Student: The target is the ribosomal protein S18 acetylase RimI-like enzyme from Methylobacter.

Target sequence: MSPPDFYLRSVHERDQEFIDILYRSTREDLLMLPMDPVFIDNLVRSQQQLHAFGVQQNYPNAQTKILESQSQALGRMIYEHATGDIHLIDIAVLPSAQGQGLARYMLQYLQQMAGTHQVSLSLRVVKNNFKARRLYLSAGFQIVDEDALSEQMRWRAGITV

Starting minibinder: SLEERLKEVLRRYLPDIEDEDANWALGKLGGSESAPYEWEIKAVRERFGDRLSEEAAREMKREVARLVQEALQ

In silico complex, binder last:
């Protein structure tokens, strides 16, 4: 059996620089605003802090995994295993590593965990994130609720799409 | 400027806001509408207390997000 090309590991304090780089890479919308660069840098950092605060407040038992290949961090996911459900809170892959199935790999890790524990896997996706939405639909998630801006999706092992 | 327009929005809801507090608030509210904004609302309400109702904070965030989205087009 070949060794896997990618590994999921627990986050470590040393990952903070990678996490900052990854978060900034997901915020090209903010980076392109026609504002002073110093203000943009502060905005991105403030938004990252707010995201982390929201995760802590809403998901105090959340776990963070780093996806690594050849000693290089390439992605991160945050999830919480609650009674009856695993909730994917956040998932991201560096732009230079996208298109290689890494997000699907991380998603499959959670799907296997949910199947093993006989619980559902849930998430929320904004409607205009077409790439992520397509990934989740193709992975067998179903839309179970929505509001004006986002959809709640759920997956269970053994459900045929 | 976009910064001035954003601060004008904040002053409609917090007329006496100091510039430092306005910069702080924009750091919390300046995200796009694509993000869950409940955490942004909670943060600004904890900071400004009785001066900012929940309904006002939500409307303020919606206007901030609209201006940010317009600027990205």
């Amino acid at each position: 059996m070949s060794p896997p090309d990618f590994y999921l590991r627990s986050v470590h304090e040393r990952d903070q620089e990678f996490i900052d780089i990854l978060y900034r890479s997901t915020r090209e919308d903010l980076l392109m605003l026609p504002m002073d660069p110093v203000f943009i840098d502060n905005l991105v950092r403030s938004q990252q802090q707010l995201h982390a605060f929201g995760v802590q407040q809403n998901y105090p038992n959340a776990q963070t995994k780093i996806l690594e290949s050849q000693s290089q961090a390439l992605g991160r996911m945050i999830y919480e295993h609650a009674t009856g459900d695993i909730h994917l809170i956040d998932i991201a892959v560096l732009p230079s590593a996208q298109g290689q199935g890494l997000a699907r790999y991380m998603l499959q890790y959670l799907q296997q965990m949910a199947g093993t524990h006989q619980v559902s896997l849930s998430l929320r996706v904004v409607k205009n994130n077409f790439k992520a939405r397509r990934l989740y639909l193709s992975a067998g998630f179903q839309i179970v609720d929505e509001d004006a801006l986002s959809e709640q999706m759920r997956w269970r092992a053994g459900i045929t799409v | 400027s976009l910064e001035e327009r954003l601060k004008e929005v904040l002053r409609r809801y917090l007329p006496d806001i100091e510039d430092e507090d306005a910069n702080w608030a924009l750091g919390k509210l300046g995200g796009s509408e694509s993000a869950p904004y409940e955490w942004e609302i909670k943060a600004v309400r904890e900071r400004f207390g009785d001066r900012l109702s929940e309904e006002a904070a939500r409307e303020m965030k919606r206007e901030v997000a609209r201006l940010v989205q317009e600027a990205l087009q």

Tutor: All the structures and binding effects here come from computational prediction, not from laboratory measurement.

Student: Would the swaps G30A and S34E together be a gain or a loss for binding?

Tutor: A predicted gain, so this candidate becomes the template, the design we build on. Both sit in a binder loop. Gly30 only grazes the target, whereas Ala30 rests its methyl against target Leu43. Ser34 lies against target Val126, while Glu34 just brushes target Leu149. The pose also shifts, so neither swap can take the credit alone.

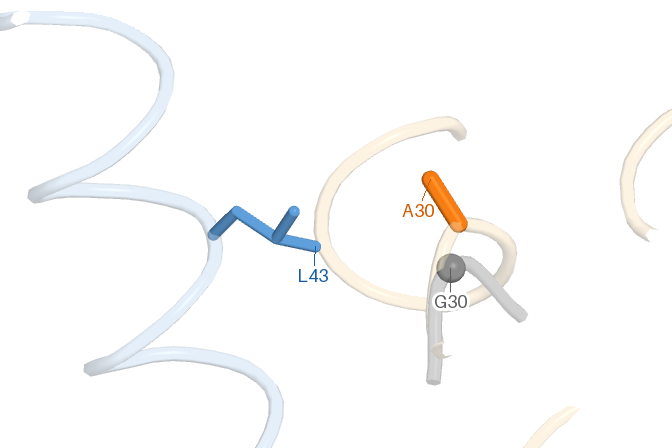
G30A beside target Leu43, with the old side chain gray, the new one orange and target residues blue. Dashes in these pictures mark polar contacts in a single prediction; some don't hold up in repeat predictions, and the text doesn't count them.

Student: Does the L29I variant hold on more tightly?

Tutor: Seemingly not; its predicted grip loosens, and Leu29 stays. Either residue in helix 2 only skims target Gln47, so contacts don't explain it. Isoleucine branches close to the backbone and may suit the helix less well.

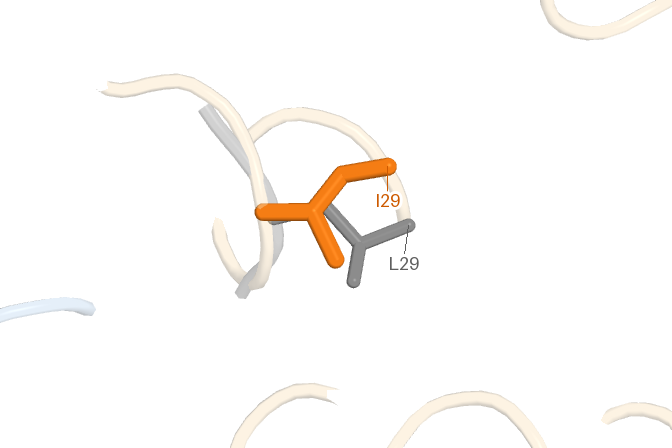
L29I, with no target residue near enough to draw.

Student: Should N23L with L72Y be carried forward?

Tutor: No; the pair is predicted to undermine binding badly. In the template, Asn23 in helix 2 grazes target Phe39, and Leu72 in helix 4 nestles against target Met32 and Leu33. The candidate has no reliable pose. Tyrosine might be too bulky there, but either swap could be responsible.

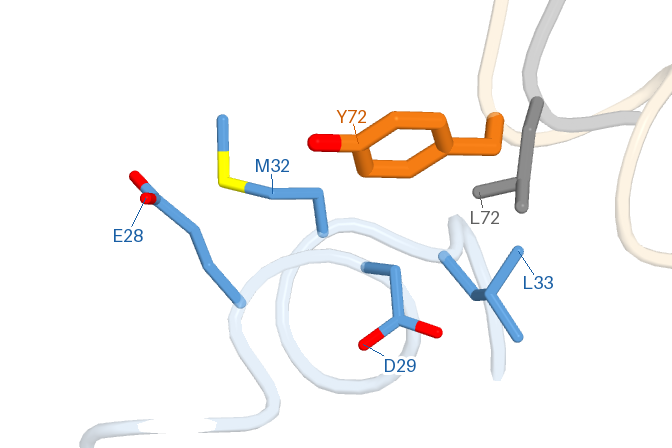
L72Y with target Glu28, Asp29, Met32 and Leu33.

Student: Does the G27L variant bind more tightly than the template?

Tutor: Yes, far more tightly in the prediction, and it becomes the template. Gly27 in helix 2 offers just a backbone hydrogen bond to target Gln47. Leu27 keeps that, adds another to target Ser46, and packs against target Phe39, Asn42 and Leu43. Covering this largely greasy patch probably outweighs the lost contact between binder Glu40 and target Leu50.

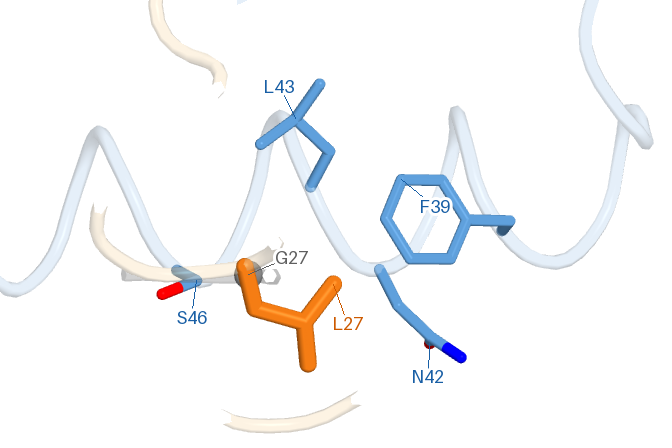
G27L among target Phe39, Asn42, Leu43 and Ser46.

Student: How does W39L change binding?

Tutor: It leaves predicted binding about as is, so Trp39 remains. In helix 3, the tryptophan covers target Phe53, Gly54, Gln57 and Asn58. Leucine keeps the first two and picks up target Leu50, suggesting that a smaller hydrophobic group suffices.

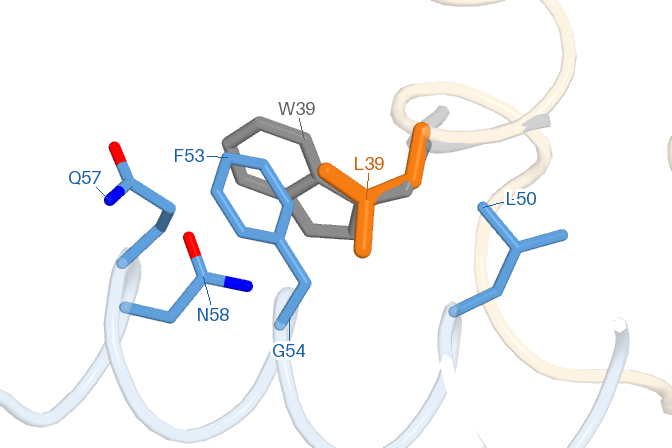
W39L facing target Leu50, Phe53, Gly54, Gln57 and Asn58.

Student: Would L6E plus A43Q be a gain or a loss?

Tutor: A large predicted loss, with no dependable pose, so both are dropped. Leu6 in helix 1 leans on target Met35, while Ala43 in helix 3 has no lasting target contact. A charge against methionine is a plausible cause, though A43Q could also contribute.

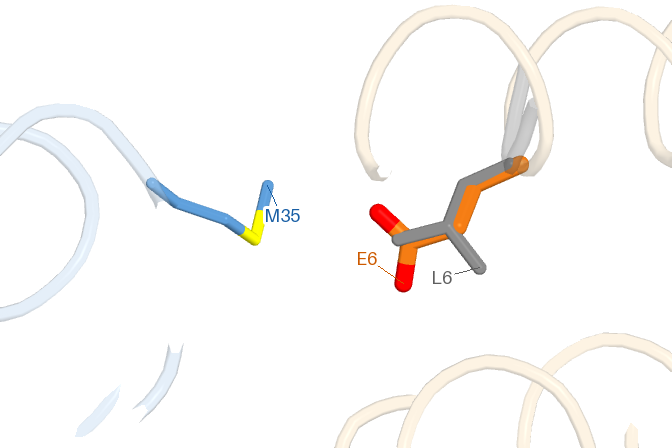
L6E near target Met35, with the variant laid onto the template's pose.

Student: Does the candidate with A35T and W39F hold on more tightly?

Tutor: Its modelled grip stays similar, and the template stands. In the binder's loop, Ala35 brushes target Leu149, and Thr35 brushes target Val126 instead. Phe39 reaches the same target residues as tryptophan, again suggesting that the larger ring is dispensable.

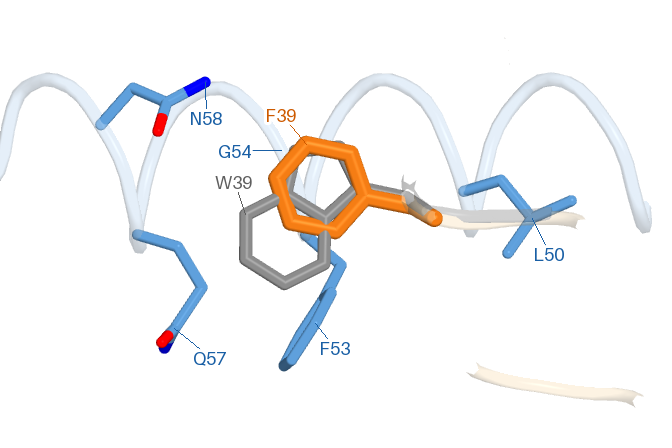
W39F facing target Leu50, Phe53, Gly54, Gln57 and Asn58.

Student: Should A65D be carried forward?

Tutor: Yes; it is predicted to boost binding and joins the template. Neither alanine nor aspartate at this helix 4 position touches the target consistently, so the contacts leave the gain unexplained.

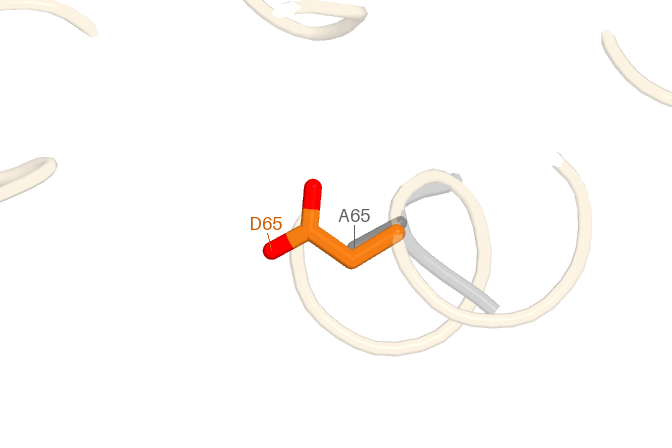
A65D, with no target residue within drawing range.

Student: Does the K28W variant bind more tightly than the template?

Tutor: No; computed binding is much weaker, and Lys28 is kept. Both residues make a backbone hydrogen bond from helix 2 to target Gln47. Tryptophan gains packing on target Leu50 but gives up lysine's hydrogen bond to target Ser46. This partly polar spot may prefer a slim, flexible side chain to a rigid ring.

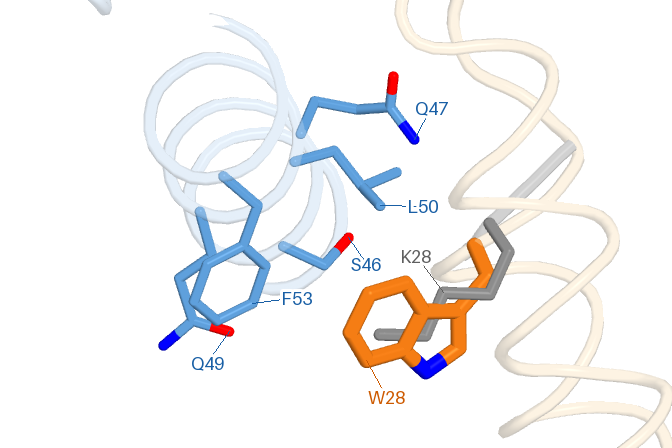
K28W beside target Ser46, Gln47, Gln49, Leu50 and Phe53.

Student: What does I41V do to binding?

Tutor: Essentially nothing, by the prediction, so Ile41 stays. Neither residue in helix 3 keeps in contact with the target, and trimming one carbon there appears harmless.

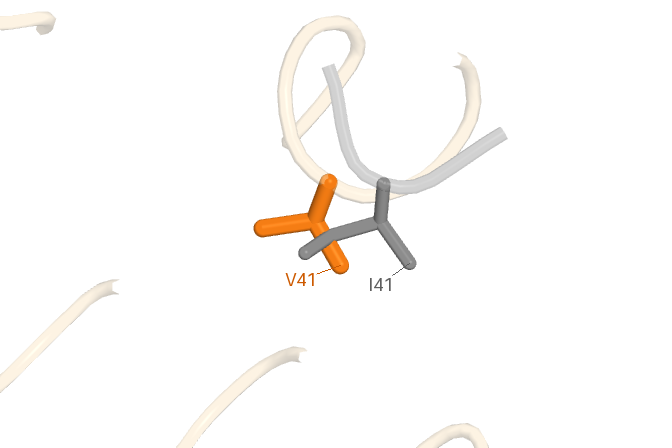
I41V, with no target residue close enough to show.

Student: Is G31L a gain or a loss?

Tutor: A large predicted loss, so it is left out. The loop's Gly31 lightly touches target Arg27, Leu30 and Gln47. Leu31 makes a backbone hydrogen bond to that arginine and packs on target Asp29 and Leu30, while binder Glu33 gains target Tyr23. The added contacts don't explain the loss; perhaps the loop needs a backbone shape that glycine adopts more easily.

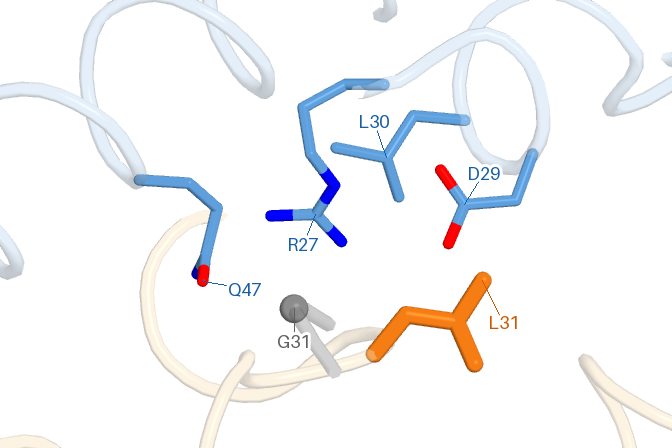
G31L with target Arg27, Asp29, Leu30 and Gln47.

Student: Does the L72K variant grip more tightly?

Tutor: Its predicted grip is about the same, so Leu72 remains. Leucine contacts target Asp29, Met32 and Leu33. Lysine loses the methionine but keeps the other two and forms a salt bridge with the aspartate, plausibly an even trade.

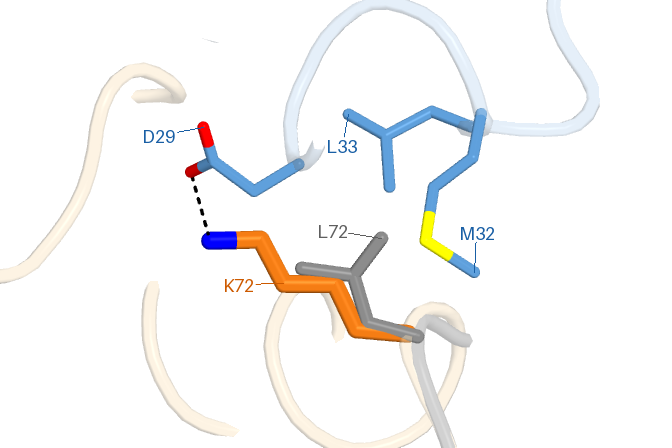
L72K beside target Asp29, Met32 and Leu33.

Student: Should E3V and A71W go into the template?

Tutor: No; together they are expected to weaken binding sharply. Val3 in helix 1 still meets target Met35, and Trp71 in helix 4 still meets target Pro34, like the residues they replace. But binder Leu6, Ala30 and Leu72 lose their contacts with target Met35, Leu43 and Asp29, respectively. Tryptophan may wedge the surfaces apart, although its effect isn't isolated.

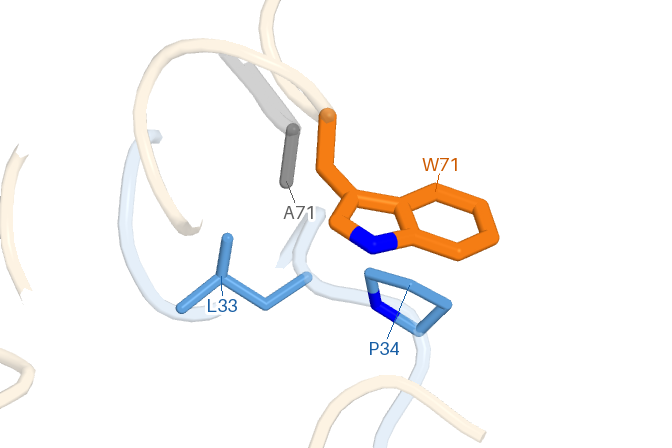
A71W next to target Leu33 and Pro34.

Student: With A30E and E34Q, is binding tighter than the template's?

Tutor: No, it is predicted to be far weaker, and neither is kept. Glu30 gives up alanine's contact with target Leu43, meeting target Gln47 and forming a salt bridge with target Arg27, but it also nears the negative target Asp29. Gln34 touches target Val126, as Glu34 does in this template, and binder Trp39 gains target His51 and Val55. Repulsion and lost hydrophobic packing could explain the result, but so might removing the charge at binder position 34.

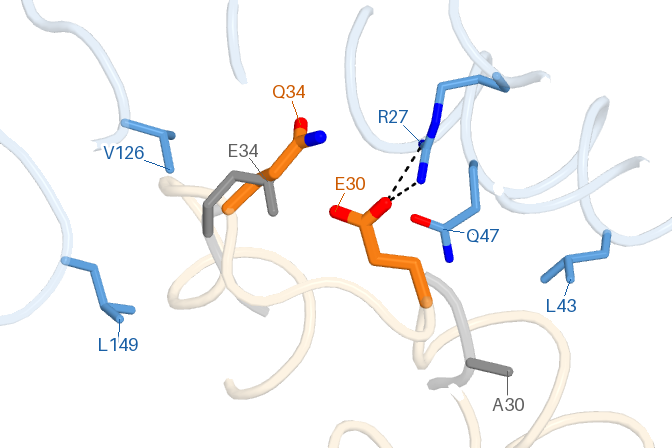
A30E and E34Q with target Arg27, Leu43, Gln47, Val126 and Leu149.

Student: How does W39L combined with K61R change binding?

Tutor: It boosts predicted binding, and both enter the template. Leu39 covers target Leu50, Phe53 and Gly54, just as Trp39 does by this stage. Neither Lys61 nor Arg61 in helix 4 makes steady target contact, so contacts offer no explanation. W39L alone looks neutral, which hints at K61R or the combination, but that comparison predates A65D.

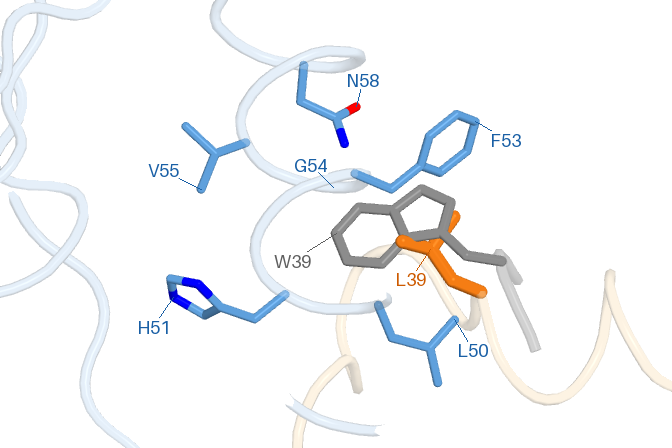
W39L with target Leu50, His51, Phe53, Gly54, Val55 and Asn58.

Student: Would V68R with L72M be a gain or a loss?

Tutor: A large predicted loss, with no trustworthy pose, so the template is unchanged. In helix 4, Val68 packs against target Leu33, and Leu72 against target Asp29, Met32 and Leu33. Since binder position 72 tolerates lysine, a long, charged arginine replacing valine is the likelier problem, though that is an inference.

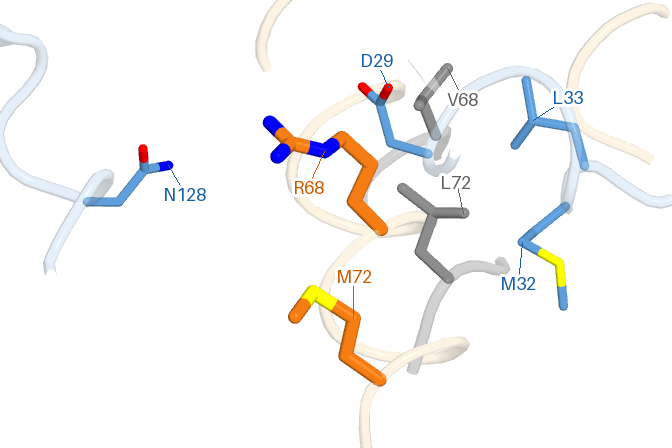
V68R and L72M near target Asp29, Met32, Leu33 and Asn128, with the variant laid onto the template's pose.

Student: Which design comes out best overall?

Tutor: The one carrying G27L, G30A, S34E, W39L, K61R and A65D. It has a confidently modelled interface and is predicted to bind far better than the start.

Final sequence: SLEERLKEVLRRYLPDIEDEDANWALLKLAGSEEAPYELEIKAVRERFGDRLSEEAAREMRREVDRLVQEALQ

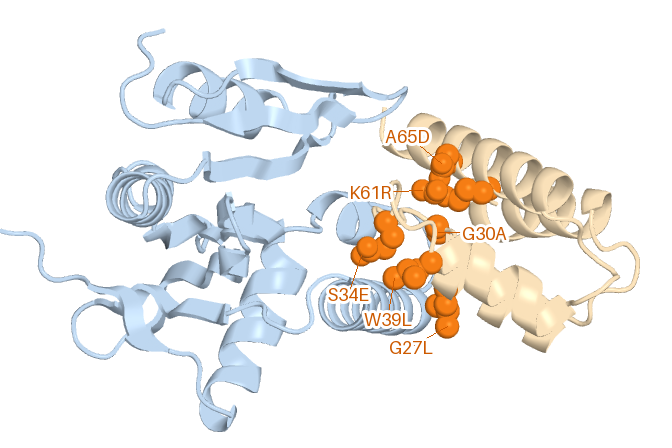
The final complex, with the target pale blue, the binder pale orange and side chains changed from the start as orange spheres.

Student: What does this target want from a binder?

Tutor: The predictions favor hydrophobic cover in three places. The clearest is binder Leu27, joined by Leu26 and the small Ala30, over target Phe39 and Leu43, with backbone hydrogen bonds to target Ser46 and Gln47. Next, binder Leu2, Leu6, Val68, Ala71 and Leu72 surround the target loop from Met32 to Met35; lysine also serves at binder position 72. Finally, binder position 39 covers target Phe53 and Gly54 with leucine or an aromatic ring.

Polar contacts complete the final model: binder Glu33 pairs with target Arg27, and binder Glu34 and Tyr37 hydrogen-bond to the target's His51 backbone and Tyr59, respectively. Binder Asp65 and Arg61 are retained without a clear structural reason.

The predictions favor keeping binder Lys28, Leu29 and Gly31, and avoiding bulky replacements at 28 and 31. With less certainty, because those swaps come in pairs, they also argue against charges at binder positions 6, 30 and 68, and large rings at 71 and 72.